An arginine on a beta strand, with a long, positively charged side chain, stood out at the binding site of this HTH hxlR-type domain-containing protein from Pseudomonadota. The binder was a 121-residue nanobody (VHH). All structures and effects on binding were computed, so they are plausible guesses rather than measurements.

Target sequence: MRDVLDRIGDQWSMLVLSSLWEGTKRFNELGRQIGDISKQMLSRTLRRLEQDGFVRRTVYAEVPPRVEYELTDLGRSFMEPMRALVVWADENHAAIRAARNHYQD

Starting design: DVQLVESGGGLVQPGGSLRLSCAASGFISNIEEMGWFRQAPGKEREFIGSIRVSNGRTFYAVSEKGRFTISRDNSKNTLYLQMNSLRPEDTAVYYCAAKVILSGTQSVVYWGQGTLVTVSS

Computed backbone of the complex, before any changes:
């Protein structure tokens, strides 16, 4: 349970998973799409997601080697509820801001 | 490691036929899928089709128009590509590929050295 909750709370993991929802990508494509992630952080994030079973890494043994990343079936099943949460947040952000304004007052 | 050796390439006239072979050796027990690709000069490597080792089901690229047939001899661990009605546009280096599953989150695709097919009169 806690290890899954750690992924939900990890901005970089969620951004990588969201990018891979669109399809298979190479390392530099992921970096460009996320924008402000360092190569070191992207590498660490991908390793964690592989270890958790959410991401599959395929090495094409060519010169130079080509590496691609994609969601596993488990990764896709995880992202289904998470995408619903993003939609909920987008639909309810105004209500949350209104509640915050009343609390400060 | 998996080693793949293609053979059967050569010069053929337009309209002719050619059969390519790919012998797999080494650690072949984990090969999930084998396939054929080709690369013409100055172009990216193009997928032709593949066969799943466990059940023999084949899949072909949409651009293929039924001129190419993929088959596999399980007893020899050999993949074949039968090419018919060849055209000058089919001139390329043809590569064999094998996809090996290492785990649920890791796989490797191995390539052969390639065999040249030239279609010209």
């Amino acid at each position: 349970m806690r290890d899954v909750l750690d992924r939900i709370g990890d901005q970089w993991s969620m951004l990588v998973l969201s990018s891979l929802w669109e399809g298979t990508k190479r390392f530099n494509e992921l970096g460009r799409q996320i924008g402000d992630i360092s190569k070191q952080m992207l590498s660490r994030t991908l390793r964690r997601l592989e270890q958790d079973g959410f991401v599959r890494r395929t090495v094409y043994a060519e010169v130079p080697p080509r590496v691609e990343y994609e969601l596993t079936d488990l990764g896709r099943s995880f992202m289904e509820p998470m995408r619903a949460l993003v939609v909920w947040a987008d639909e309810n952000h105004a209500a949350i801001r209104a509640a915050r304004n009343h609390y400060q007052d | 490691d998996v080693q793949l050796v293609e053979s059967g390439g050569g010069l053929v006239q337009p309209g002719g036929s050619l059969r390519l072979s790919c012998a797999a050796s080494g650690f072949i027990s984990n090969i999930e899928e084998m396939g054929w690709f080709r690369q013409a000069p100055g172009k990216e490597r193009e997928f032709i089709g593949s066969i799943r080792v466990s059940n023999g089901r084949t899949f072909y690229a949409v651009s293929e128009k039924g001129r190419f047939t993929i088959s596999r001899d399980n007893s020899k661990n050999t993949l074949y590509l039968q090419m018919n009605s060849l055209r000058p546009e089919d001139t390329a280096v043809y590569y064999c590929a094998a996809k090996v599953i290492l785990s649920g989150t890791q796989s490797v695709v191995y390539w052969g050295q390639g065999t040249l097919v030239t279609v010209s009169s």

Numbering ran sequentially along each chain, with no antibody scheme. In the starting model, the binder's CDR3 lay along a target strand, with T105, S107 and V109 forming backbone hydrogen bonds to the stretch from R57 to A61. The backbone of binder G104 bonded to the target's arginine, R56, while framework W111 met target A61 and E62.

## Mutant 1: S107->M

S107->M diminished predicted affinity relative to the start, which remained the working design. The serine had paired its backbone with target R57 and V59 and hydrogen-bonded to T58. With methionine, the binder could not be placed reliably, suggesting little room for a long side chain there.

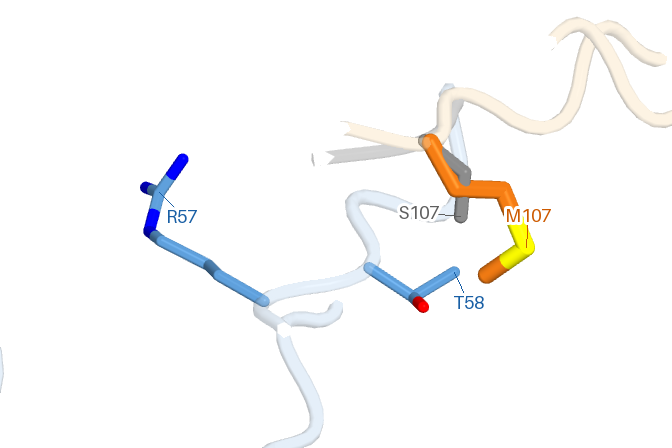
S107->M overlaid on the earlier pose, with the old side chain gray, the new one orange, and target R57 and T58 blue. Dashes in these pictures mark polar contacts in a single prediction; the discussion ignores those that don't recur across predictions.

## Mutant 2: T105->Q

With T105->Q in place, the binder was predicted to underperform the working design. This CDR3 threonine had rested against target G53 and V55 while its backbone paired with R57. No dependable binding mode emerged for glutamine, whose longer polar side chain may have fitted that surface poorly.

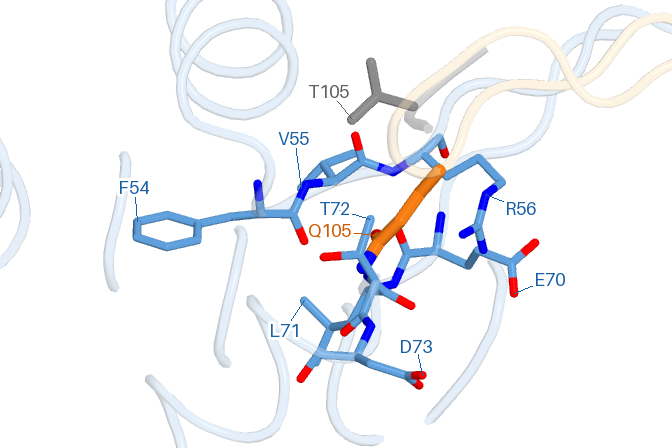
T105->Q overlaid on the earlier pose, near target V55, R56, E70 and T72.

## Mutant 3: S107->A

The prediction classed S107->A as affinity-enhancing, and the edit entered the working design. Alanine kept the backbone bonds to target R57 and V59 and replaced the hydrogen bond to T58 with packing. Threonine offers a methyl group as well as a hydroxyl, and a small nonpolar neighbor apparently suited it better here.

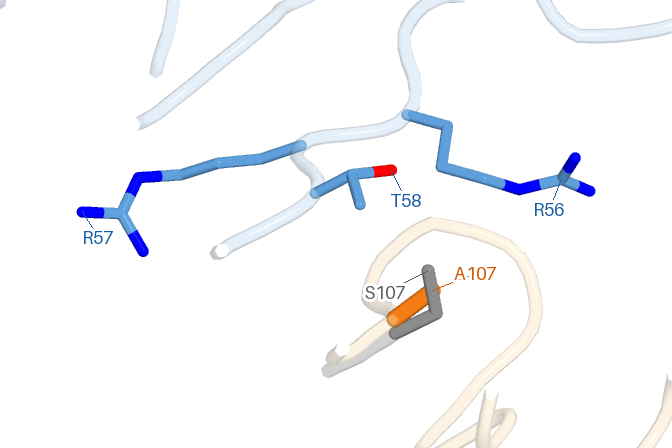
S107->A beside target R56, R57 and T58.

## Mutant 4: I101->S

Provided I101->S was present, the binder's hold was expected to tighten greatly, and the edit was kept. The CDR3 isoleucine had made no consistent target contact, whereas serine hydrogen-bonded to target R56. That arginine also gained a salt bridge with binder E32 and lost its bond to the binder's G104 backbone. The small polar residue probably let R56 settle among better partners.

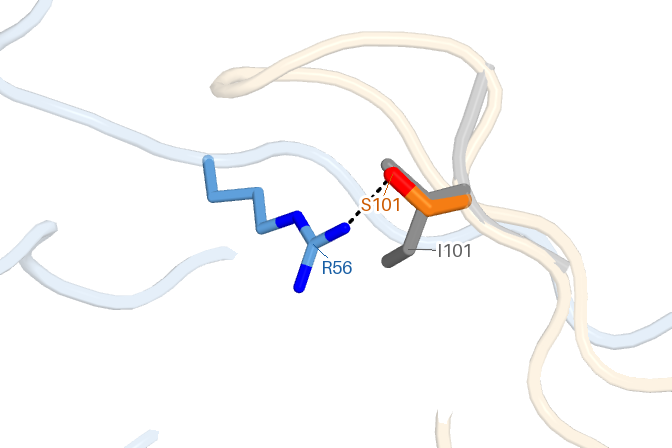
I101->S beside target R56.

## Mutant 5: V109->W

The call for V109->W was that predicted binding fell far below the working design's. The CDR3 valine had lain against target Y60, with backbone bonds to V59 and A61. Tryptophan left the binder without a convincing placement, perhaps because its large ring disrupted the close pairing of the strands.

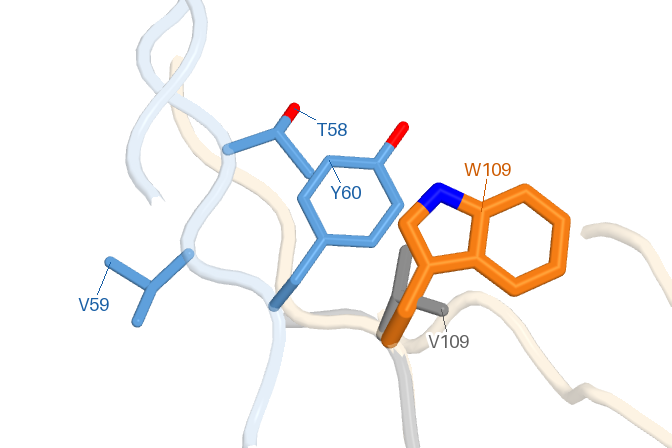
V109->W overlaid on the earlier pose, with target T58, V59 and Y60.

## Mutant 6: G104->Y + Q106->R

Once the binder acquired G104->Y + Q106->R, the modelled complex was more stable, and both CDR3 edits joined the working design. The old residues had only grazed the target. Tyrosine covered target G53, T72 and L74, hydrogen-bonded to the L74 backbone and restored the backbone bond to R56. Arginine formed a salt bridge with target E50, though near the positive R57, and binder T105 gained packing against E50. Added surface and charge pairing could each have helped, but neither edit was tried alone.

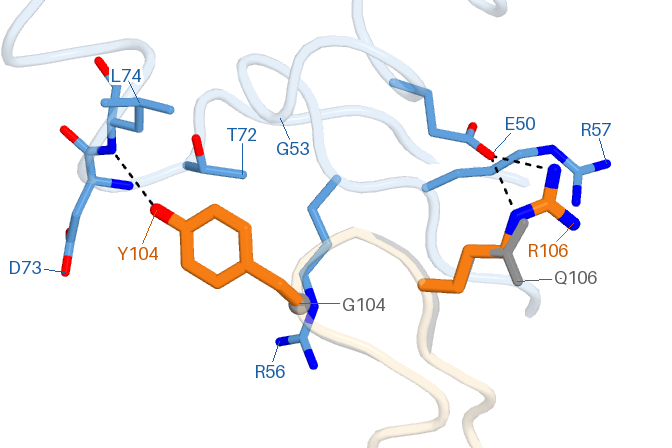
G104->Y + Q106->R among target E50, G53, R56, R57, T72 and L74.

## Mutant 7: E32->Q

E32->Q left predicted affinity greatly diminished versus the working design. The CDR1 glutamate's salt bridge to target R56 vanished, glutamine found no lasting contact, and binder S101 also lost its bond to R56. Since glutamine is nearly the same size as glutamate, the negative charge was probably what held the arginine in position.

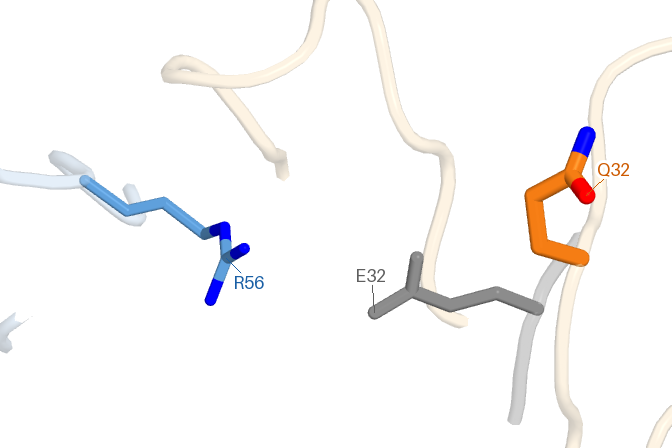
E32->Q beside target R56.

## Mutant 8: Y104->G + T105->V

With Y104->G + T105->V in place, the binder was predicted to fall far short of the working design. Glycine gave up the tyrosine's packing and hydrogen bonds, merely brushing target R56 and T72. Valine preserved most of the threonine's contacts but lost target V55. The contact changes were larger at position 104, although the edits' effects could not be separated.

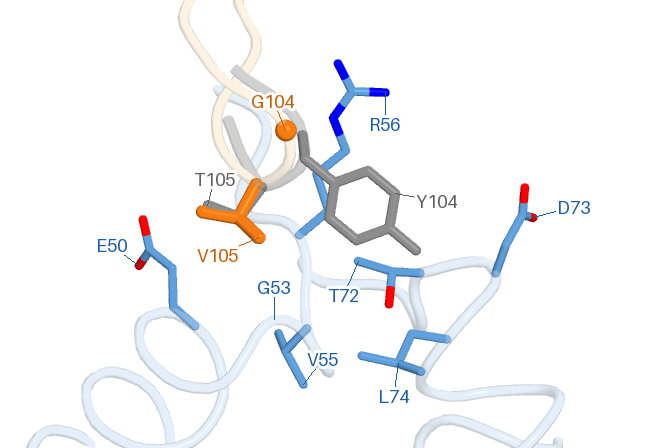
Y104->G + T105->V with target E50, G53, V55, R56, T72 and L74.

## Mutant 9: Y104->P + R106->Q

Y104->P + R106->Q was computed to be affinity-reducing against the working design. Proline only skimmed target R56 and T72, and glutamine could not maintain the salt bridge to target E50. Between them, binder T105 lost its packing against target E50 and V55, suggesting that its seating depended on its neighbors.

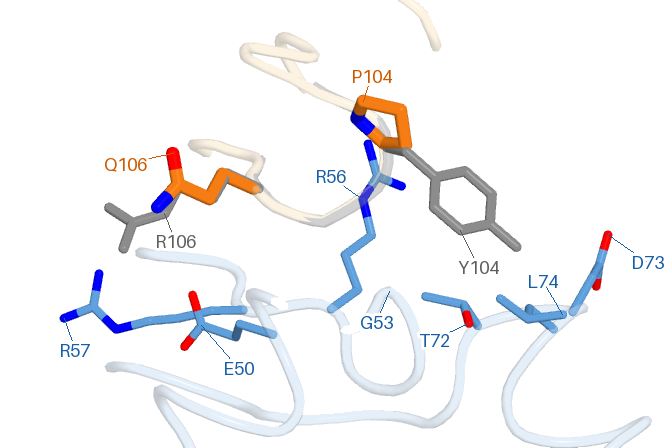
Y104->P + R106->Q with target E50, G53, R56, R57, T72 and L74.

## Mutant 10: Y104->D + V108->K

Given Y104->D + V108->K, the binder's hold was expected to be much looser than the working design's. Aspartate, short and charged, did not replace the ring's packing against target G53, T72 and L74. Lysine at CDR3 position 108 made only glancing contact, like the valine before it. Binder T105 and Y110 also lost their packing against target V55 and A61, respectively. Either edit could have contributed.

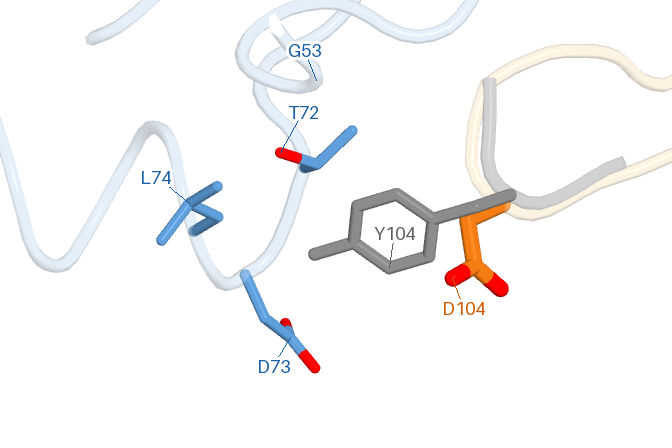
Y104->D with target G53, T72, D73 and L74.

## Mutant 11: K99->H

For K99->H, predicted binding was sharply down from the working design. The CDR3 lysine had formed a salt bridge with target E70, despite lying near the positive R56. Histidine, shorter and mostly neutral, just reached target T58, and binder E32 and S101 both lost their bonds to R56. The lysine thus seemed to support the wider polar network.

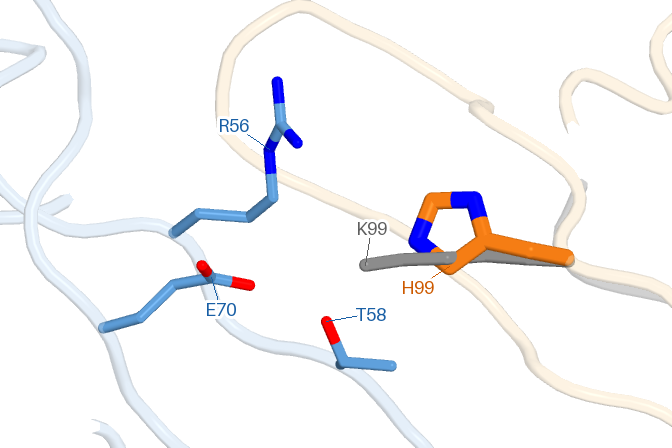
K99->H beside target R56, T58 and E70.

## Mutant 12: E32->Q + A107->W

On acquiring E32->Q + A107->W, the binder was predicted to form a far less stable complex than the working design. Glutamate had paired with target R56 and alanine had sat against T58, but the mutant yielded no trustworthy arrangement. E32->Q had already been costly alone, so tryptophan's share was unknown, although crowding would fit the earlier methionine result.

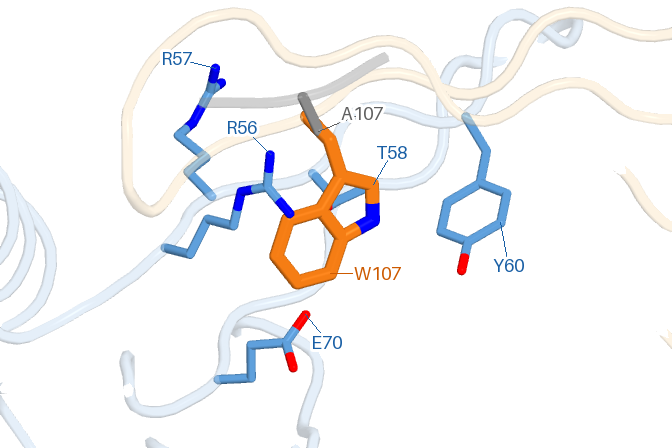
A107->W overlaid on the earlier pose, with target R56, R57, T58, Y60 and E70.

## Mutant 13: R106->T + Y110->N

R106->T + Y110->N diminished computed affinity relative to the working design. Threonine lost the salt bridge to target E50, and asparagine scarcely met target A61, where the CDR3 tyrosine had packed. Both losses were plausible causes. Removing the positive charge near target R57 evidently did not compensate.

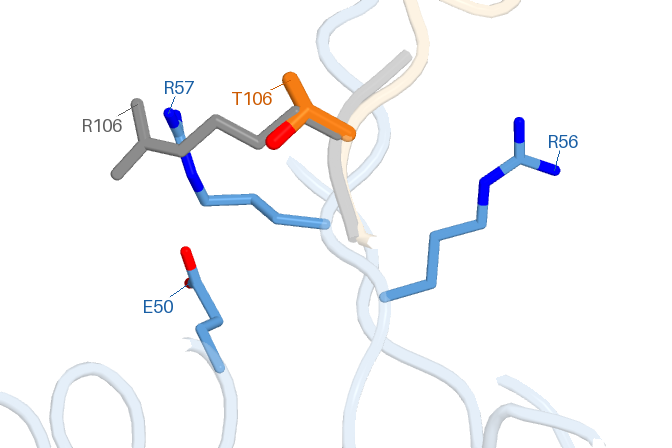
R106->T beside target E50, R56 and R57.

## Mutant 14: V108->W

With V108->W in place, the modelled binder trailed the working design by a wide margin. Valine had made only faint contact with target V59 and A61, yet tryptophan left the binding mode uncertain. The contacts did not explain so large a loss.

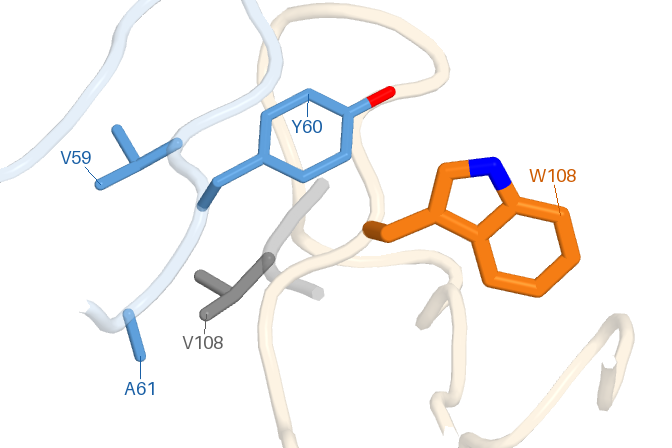
V108->W overlaid on the earlier pose, with target V59, Y60 and A61.

## Mutant 15: S101->E + T105->W

The prediction classed S101->E + T105->W as strongly affinity-reducing against the working design. Serine had bonded to target R56, and threonine had nestled against E50, G53 and V55. The mutant could not be positioned with any certainty. Glutamate might in principle attract R56, but both edits added bulk, and either could have spoiled the fit.

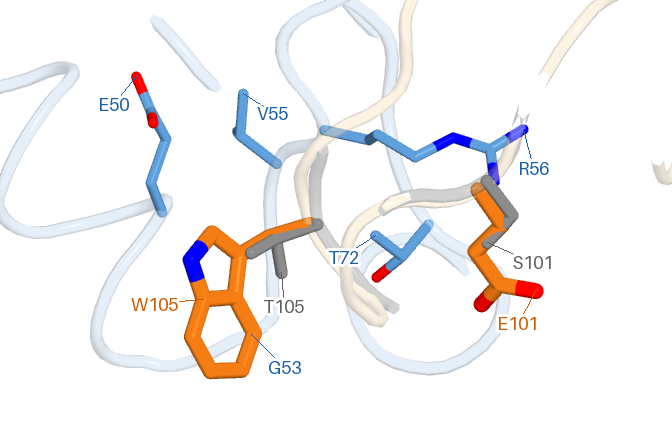
S101->E + T105->W with target E50, G53, V55, R56 and T72.

## Mutant 16: S101->R

Provided S101->R was present, the hold was expected to loosen greatly compared with the working design. A hydrogen bond to target R56 gave way to a positive charge beside it. The binder shifted, losing the salt bridges from its E32 to target R56 and from its K99 to target E70. Repulsion and bulk were the likely causes.

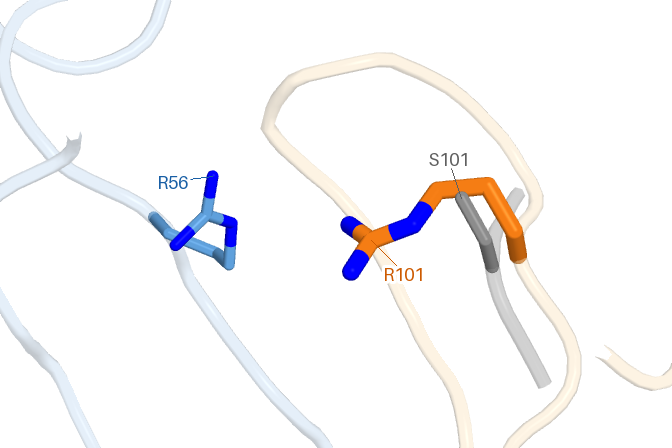
S101->R beside target R56.

## The resulting design

The best design carried I101->S + G104->Y + Q106->R + S107->A. Its predicted binding was far better than the start's, and its interface was modelled with moderate confidence.

Final design: DVQLVESGGGLVQPGGSLRLSCAASGFISNIEEMGWFRQAPGKEREFIGSIRVSNGRTFYAVSEKGRFTISRDNSKNTLYLQMNSLRPEDTAVYYCAAKVSLSYTRAVVYWGQGTLVTVSS

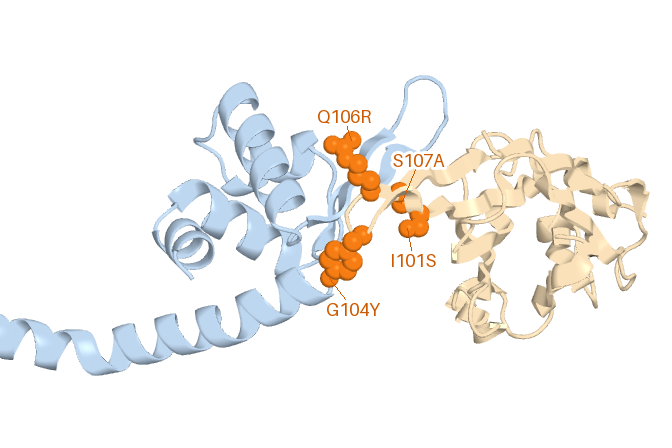
The whole final complex, with the target pale blue, the binder pale orange and the side chains that differ from the start as orange spheres.

The predictions favored a CDR3 that paired its backbone with target R57 to A61 and carried compact side chains: threonine at 105, alanine at 107 and valine at 108 and 109. Around target R56, they favored a negative charge at binder position 32 and a small hydrogen-bonding residue at 101, with lysine at 99 reaching target E70.

On the flanks, the preferred binder had tyrosine at 104 against target G53, T72 and L74, and arginine at 106 facing E50, although these were only varied alongside other edits. Binder Y110 and W111 added aromatic contacts along target Y60 to E62, with their separate contributions untested. The changes to avoid, by these predictions, were bulky side chains along the paired strand, loss of the charge at 32 or 99, and a large or positive residue at 101.